Student: A tryptophan sits on a strand at this site, among tyrosines, histidines and arginines. The target is a bacterial DUF4258 domain-containing protein: MRRWIVQDRHGNEIYLTEERWQHIQRRHDELEGRLDDLLDTLRHGLRTQEALEPQKYRYRRAYKDLQYGFNHIVVVVIFRYDETGAPNNFAITAWGAYIHSKE

The starting binder is a nanobody, numbered sequentially along its chain: EVQLQASGGGLVQAGGSLRLSCAASGRTSRIQLMAWFRQAPGKEREFVTAIPWIGDSTSYTDSVKGRFTISRDNAKNTVYLEMNSLKPEDTAVYYCATVLDPYDDGGYYEPKGFYWGQGTQVTVSS

In silico complex, binder last:
């Protein structure tokens, strides 16, 4: 099965499977045709840890011309280890978001 | 859950005006953005306009720019769509929709996409 592998700003290897990409497009049609921007968000986006799920991180990055007035892409990654103890970090979903810049 | 009630549709002559309302109830503290979509017979549902719940960055599809205005009243959890210079091609069922902040969803990481209200019919006769 096809997958895409990128490295984030912290040196972590993250992959996206074709199955997850199809899920993202089906659930979040604002990201259709924006695979390169999704991958760019993982490479260069701001990473923050989820408050209630510490193995999950959100990557976010601003983009122009997203549908519906969205101005960011958010990608959620789970940081885990496989049975051998090697890193197993993967993108589980992504969506377009409106983030107000007042802060 | 958030529930959306759209109203204000009707029959109007070309060149006329209508004002649609969408009232939100339930867990409205999570509202990030409110939107209007429309669906003409035999066509896919299409985006019309959106307004963020905080801030001023409204968005419109090109075919309605200058004719439609979205506004909000946060105290009433309501958005409005003022439709002017209506054309027969504006005939559709208009749907109110919202995007909720998934962070407030009890730790669930994936948003459900748009939450949809019931539609209101707008018919523009020539």

How does it meet that tryptophan?

Tutor: The nanobody's CDR3 lays Pro102 and Pro111 against it, at target position 95. Its CDR2 meets the target's Tyr98 and His100, and framework Phe37 and Phe47 meet the target's Tyr68. All structures and binding effects here are computed estimates, still needing experimental confirmation.

Student: Each mutant edits the nanobody and is compared with the best so far, the incumbent. What about aspartate 104 to tyrosine, in CDR3, where the aspartate makes no lasting contact?

Tutor: Predicted binding is improved, and this becomes the incumbent. Tyr104 makes no lasting contact either, but the binder's Gln32 now engages target Tyr98, and its Tyr103 meets target Arg58. The benefit may be indirect, through loop shape.

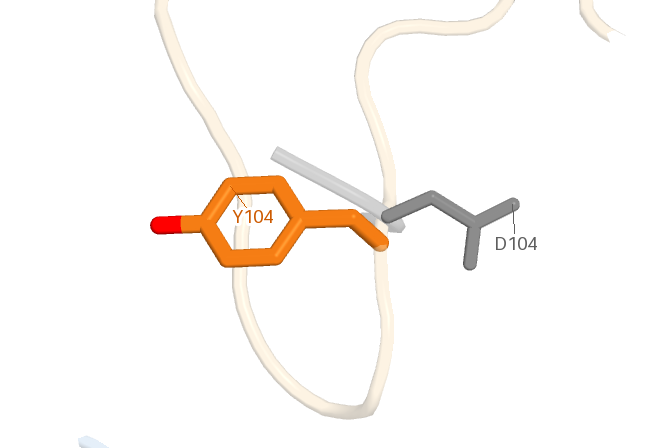
Aspartate 104 to tyrosine, with the old side chain gray and the new orange; target residues, blue in these close-ups, are too distant to appear. Only one of the repeated predictions is pictured each time, with dashes for its possible hydrogen bonds; the text counts only contacts that most of the models share.

Student: Now glycine 55 to arginine, tyrosine 108 to arginine and phenylalanine 114 to leucine? On the target, Gly55 grazes Tyr98 and His100, Tyr108 lies against Glu50, Val76 and Trp95, and Phe114 against Tyr68.

Tutor: A large predicted loss, with no reliable placement of the binder. Removing aromatic rings may contribute, but the edits cannot be separated.

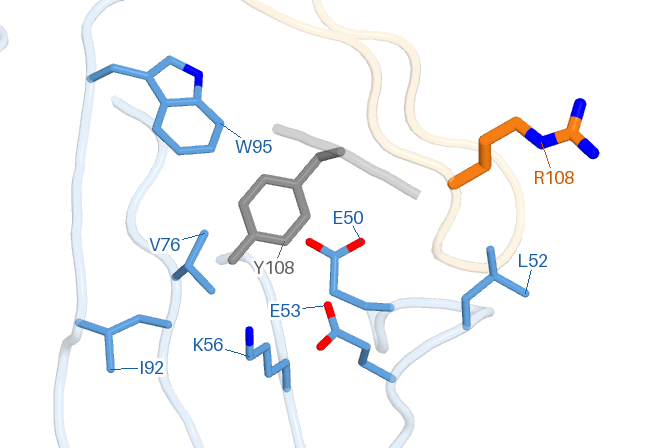
Tyrosine 108 to arginine, overlaid on the earlier pose near target Glu50, Val76 and Trp95.

Student: What of glycine 106 to serine, tyrosine 108 to phenylalanine and phenylalanine 114 to histidine? Gly106, in CDR3, only brushes target Ala51 and Leu52.

Tutor: Predicted binding is sharply reduced. The edits look mild, yet no trustworthy complex emerges to show which matters.

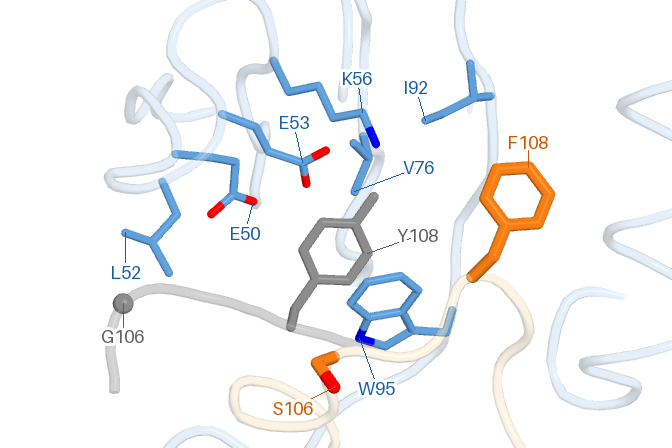
Tyrosine 108 to phenylalanine and glycine 106 to serine, overlaid on the earlier pose near target Glu50, Leu52 and Trp95.

Student: In CDR2, proline 52 to valine and serine 57 to arginine? Both original residues rest against target Tyr98.

Tutor: The pair is predicted to be very harmful, and the binding geometry becomes uncertain. Losing proline's rigidity or adding a long, charged side chain could disturb the fit around that ring.

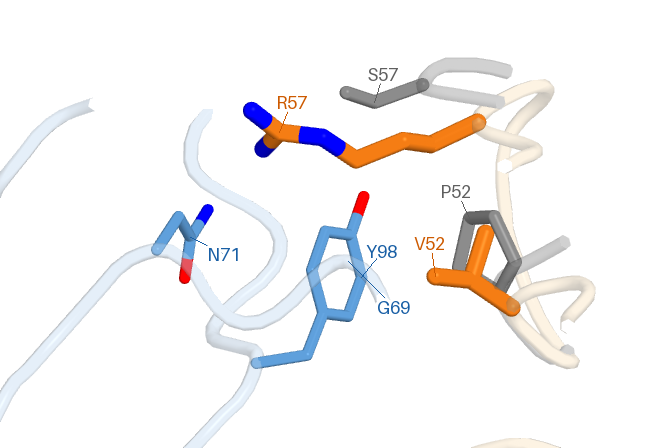
Serine 57 to arginine and proline 52 to valine, with target Gly69, Asn71 and Tyr98.

Student: And proline 111 to glutamine alone? The proline contacts target His28 and Trp95, and its backbone hydrogen-bonds to Arg27.

Tutor: Predicted binding is reduced. Gln111 merely skims Arg27, neighboring Glu110 loses its hydrogen bond to target His28, and Tyr103 leaves target Trp95. Proline probably both fills this spot and braces CDR3.

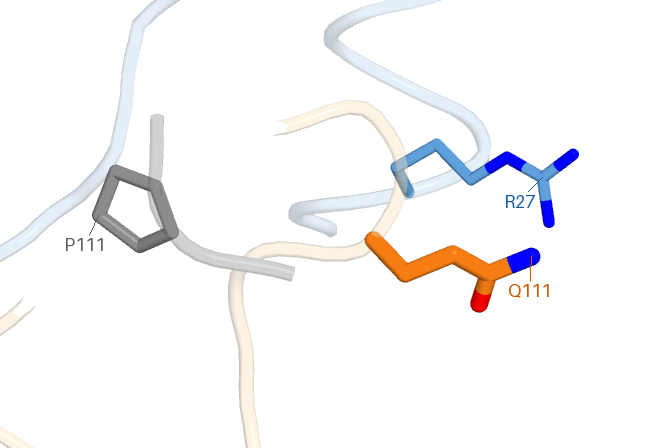
Proline 111 to glutamine beside target Arg27, with the old binder overlaid on the new pose.

Student: Take glutamine 32 to methionine with glutamate 110 to arginine. Gln32, in CDR1, touches target Tyr98 and hydrogen-bonds to its backbone. Glu110 forms a salt bridge with target Arg27, hydrogen-bonds to His23, His28 and Thr93, and touches Trp95.

Tutor: The predicted loss is large, with no dependable pose. A positive charge beside Arg27 is a plausible cause, though methionine also gives up glutamine's hydrogen-bonding amide.

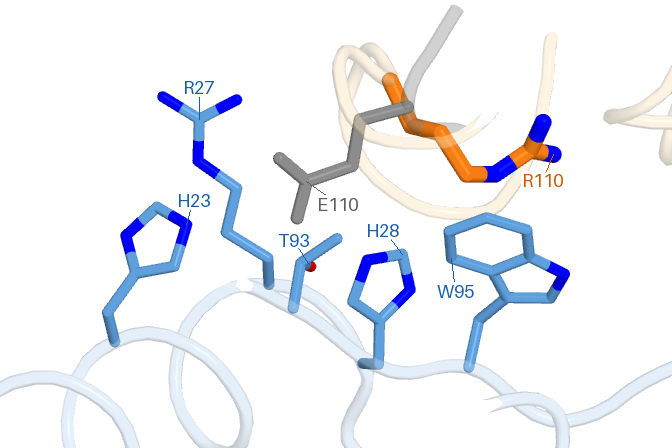
Glutamate 110 to arginine among target His23, Arg27, His28, Thr93 and Trp95.

Student: How about glycine 55 to serine, proline 102 to methionine and phenylalanine 114 to leucine? Pro102 leans on target Trp95, and Phe114 on Tyr68.

Tutor: Together they are predicted to be very harmful, leaving the binder's position unresolved. Changing a glycine and a proline could reshape their loops, but neither is isolated here.

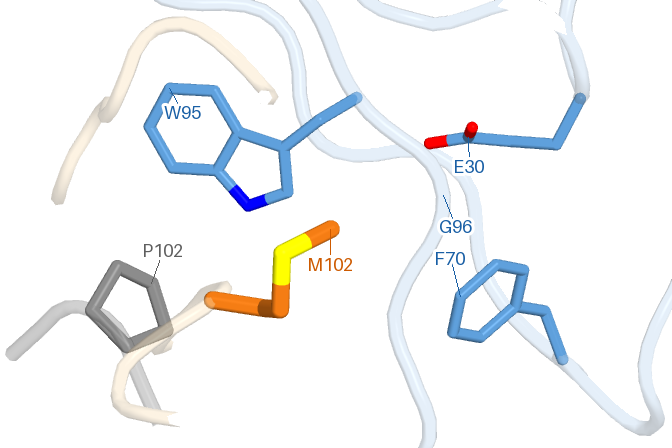
Proline 102 to methionine, overlaid on the earlier pose near target Phe70 and Trp95.

Student: Suppose we take only glycine 106 to tryptophan, at that light contact with target Ala51 and Leu52?

Tutor: Predicted binding is greatly reduced, and no convincing complex forms. The loop may lack room for so large a ring, or may depend on glycine's flexibility.

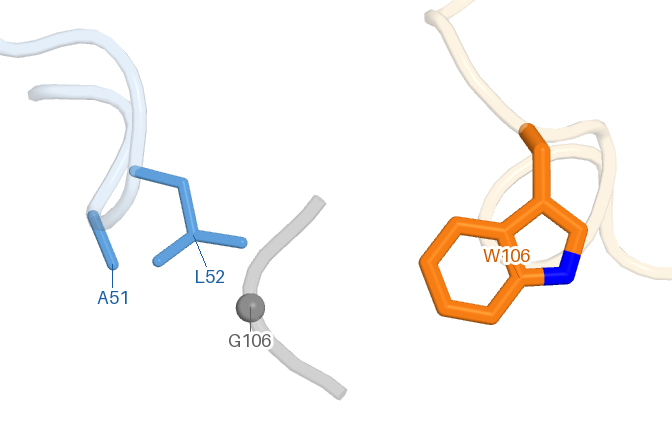
Glycine 106 to tryptophan, overlaid on the earlier pose beside target Ala51 and Leu52.

Student: Consider tyrosine 103 to glutamine, glycine 106 to methionine and glutamate 110 to tyrosine. Tyr103 lies against target Arg58 and Trp95 and hydrogen-bonds to the arginine; Glu110 holds the salt bridge.

Tutor: That gives a predicted loss. The pose shifts, and Gln103 and Met106 make no stable contact. Tyr110 hydrogen-bonds to target Glu50 and Lys56 and touches Arg58, Val76, Thr93 and Trp95. These contacts apparently cannot make up for what is surrendered, including the salt bridge.

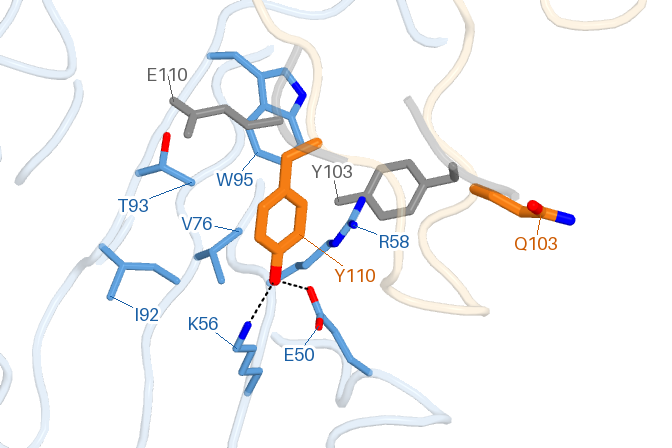
Glutamate 110 to tyrosine and tyrosine 103 to glutamine, with target Glu50, Lys56, Arg58 and Trp95.

Student: What happens with serine 59 to glutamate and tyrosine 103 to asparagine? Ser59 sits in CDR2, at the fringe of target Tyr68 and Gly69.

Tutor: There is a large predicted loss. Glu59 settles against Gly69, and the binder's Ser57 leaves target Tyr98. Asn103 still hydrogen-bonds to target Arg58 but loses the ring's packing against Arg58 and Trp95. That packing may matter, although Glu59 could share the blame.

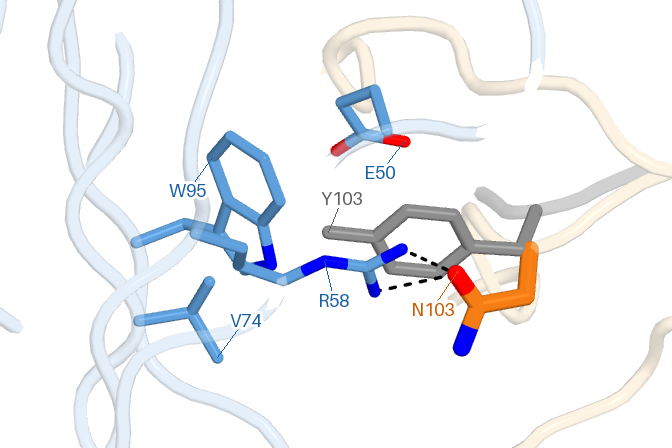
Tyrosine 103 to asparagine, with target Glu50, Arg58, Val74 and Trp95.

Student: Then glycine 55 to lysine and proline 111 to leucine, replacing the residues near target His100 and Trp95, respectively?

Tutor: Predicted binding is strongly reduced, without a credible arrangement to inspect. Leucine is nonpolar but cannot constrain the backbone as proline does; the lysine may also contribute.

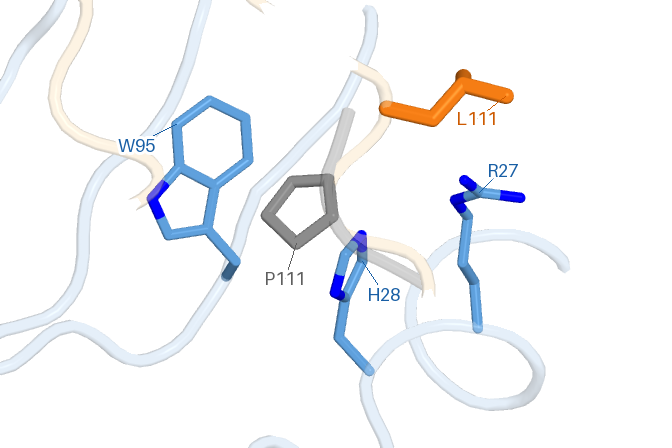
Proline 111 to leucine, with target Arg27, His28 and Trp95.

Student: Phenylalanine 114 to tyrosine just adds a hydroxyl to the ring touching target Tyr68. How does that fare?

Tutor: Even alone, it is predicted to be very harmful. The pose becomes uncertain, so I can only suggest that this aromatic patch accommodates a polar tip poorly.

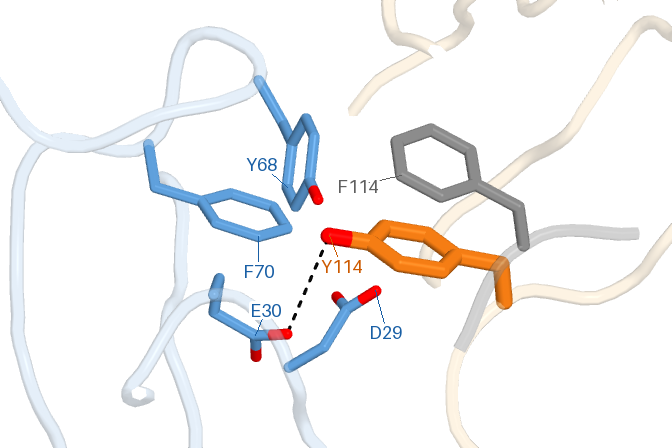
Phenylalanine 114 to tyrosine, with target Asp29, Glu30, Tyr68 and Phe70.

Student: And glycine 55 to threonine, aspartate 105 to alanine and proline 111 to tyrosine? Asp105, in CDR3, has only a glancing contact with target Leu52.

Tutor: The result is a large predicted loss, with no settled binding mode. It fits a need for proline at 111, without isolating it.

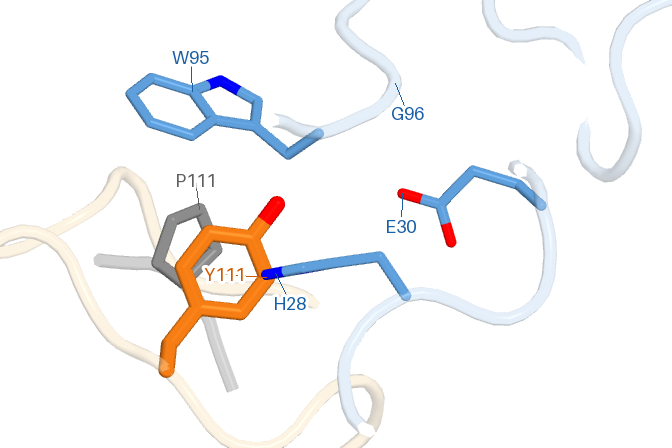
Proline 111 to tyrosine, with target His28, Glu30, Trp95 and Gly96.

Student: What about isoleucine 54 to leucine, proline 102 to asparagine and phenylalanine 114 to tyrosine? The originals meet target His100, Trp95 and Tyr68, respectively.

Tutor: Predicted binding is much reduced, and the binder cannot be placed reliably. Tyr114 does that alone, so we learn little about the others.

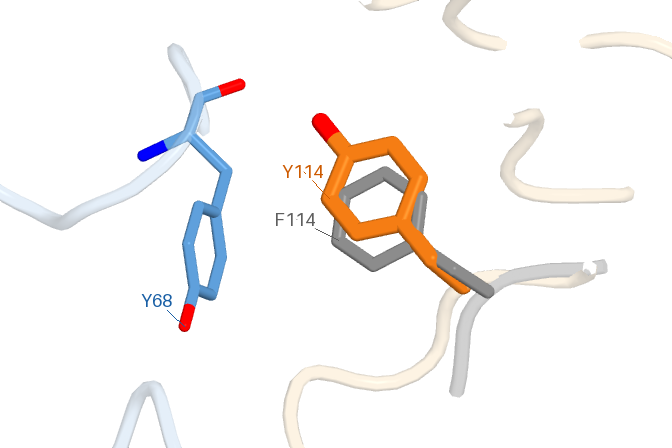
Phenylalanine 114 to tyrosine, overlaid on the earlier pose beside target Tyr68.

Student: Now serine 57 to glutamine and tyrosine 109 to glutamine? Ser57 touches target Tyr98, while Tyr109, in CDR3, has no persistent partner.

Tutor: A predicted gain makes this the incumbent, carrying both edits along with Tyr104. Gln57 still lies against Tyr98, and Gln109 remains free of the target. The contacts do not explain the gain.

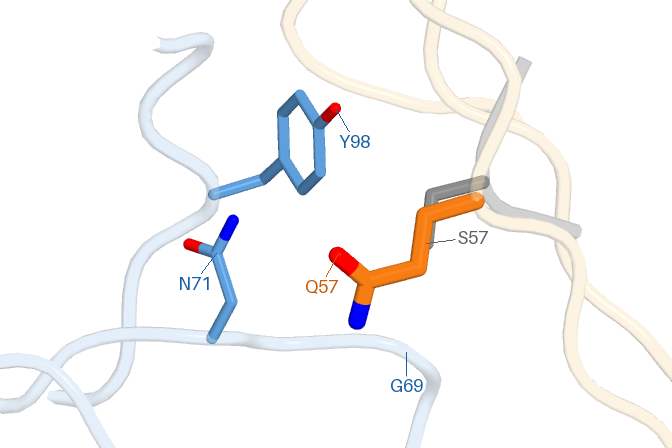
Serine 57 to glutamine, with target Gly69, Asn71 and Tyr98.

Student: Try glutamine 32 to asparagine, glycine 107 to serine and tyrosine 108 to glycine. Gln32 holds target Tyr98, Gly107 brushes Leu52, and Tyr108 now contacts Glu50 and Trp95.

Tutor: The combination is predicted to be helpful and becomes the incumbent. Asn32 keeps both the packing and the backbone hydrogen bond with Tyr98. Ser107 grazes Leu52, Gly108 scarcely reaches Glu50, and the binder's Tyr103 loses its hydrogen bond to target Arg58. Those changes offer no clear reason, but the ring at 108 appears dispensable in this setting.

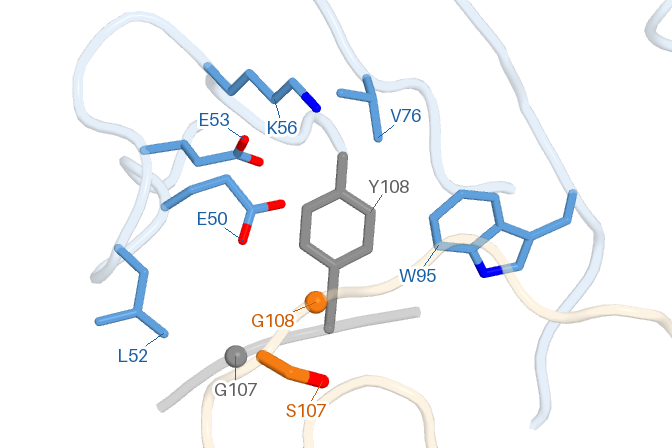
Tyrosine 108 to glycine and glycine 107 to serine, with target Glu50, Leu52 and Trp95.

Student: On that background, serine 59 to valine and phenylalanine 114 to tyrosine? Ser59 skims target Tyr68 and Gly69, and Phe114 now meets both Tyr68 and Phe70.

Tutor: Predicted binding is sharply reduced. Val59 only brushes Gly69. Tyr114 keeps its aromatic partners and hydrogen-bonds to the Tyr68 backbone, but the binder's Tyr103 loses its packing against target Arg58 and Trp95. The hydroxyl may displace CDR3, though valine could contribute.

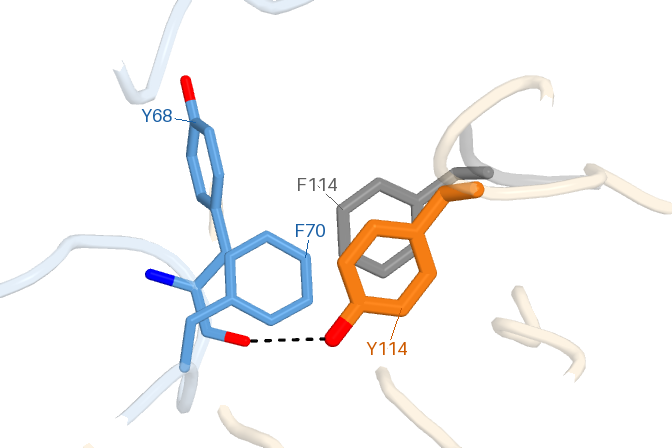
Phenylalanine 114 to tyrosine, with target Tyr68 and Phe70.

Student: And glycine 55 to leucine by itself, where the glycine hardly reaches target Tyr98 and His100?

Tutor: It brings a large predicted loss. Leu55 gains packing against His100, and the binder's Gln57 hydrogen-bonds to Tyr98, but Ile54 loses its backbone hydrogen bond to that tyrosine. Glycine probably permits a CDR2 turn that other residues disturb, consistent with every replacement tried here.

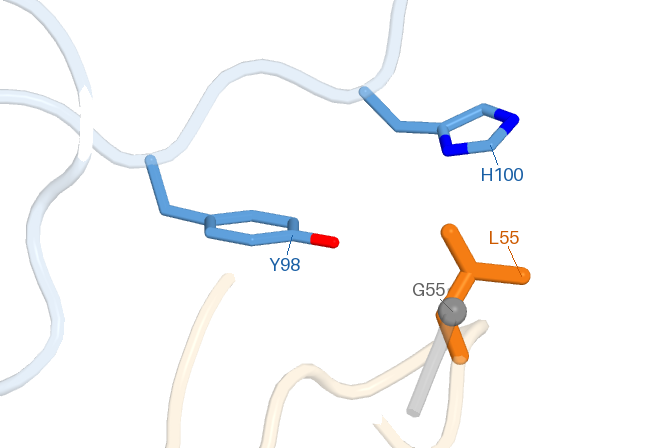
Glycine 55 to leucine, with target Tyr98 and His100.

Student: Which design is best overall?

Tutor: The incumbent carrying Asn32, Gln57, Tyr104, Ser107, Gly108 and Gln109. Its predicted binding is greatly improved over the start, with a confidently modelled interface: EVQLQASGGGLVQAGGSLRLSCAASGRTSRINLMAWFRQAPGKEREFVTAIPWIGDQTSYTDSVKGRFTISRDNAKNTVYLEMNSLKPEDTAVYYCATVLDPYYDGSGQEPKGFYWGQGTQVTVSS

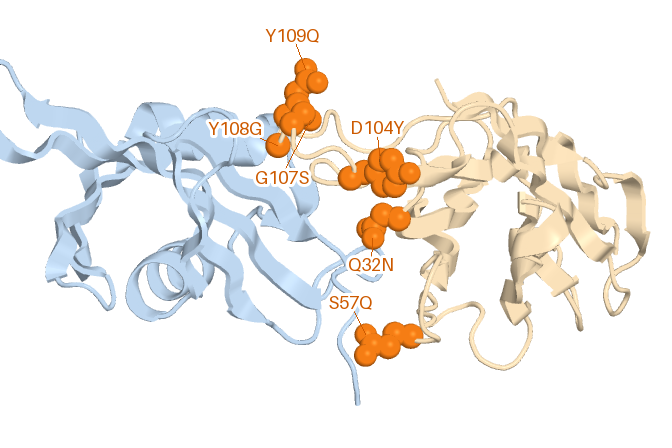
The final complex, with the target pale blue, the binder pale orange and side chains differing from the start as orange spheres.

Student: So what does this target want from a binder?

Tutor: The predictions favor glutamate at binder position 110, pairing with target Arg27 and hydrogen-bonding to His28 and Thr93. Around target Trp95 they favor rigid Pro111 and aromatic Tyr103, which also reaches target Arg58 and Glu50.

The target's Tyr68 and Phe70 suit nonpolar partners: Phe37, Phe47 and Phe114 for the former, and Leu33, Val99 and Phe114 for the latter. Target Tyr98 takes packing from Leu33, Pro52 and the neutral amides Asn32 and Gln57, plus hydrogen bonds from Asn32 and the backbone of Ile54, whose side chain meets target His100.

The predictions argue against replacing the binder's Gly55 or Pro111, putting tryptophan at 106, or adding a hydroxyl at 114. Giving up the charge at 110 or the ring at 103 also looks unfavorable, though those edits never come alone. A new contact seems worth little if it unsettles the loops holding the others.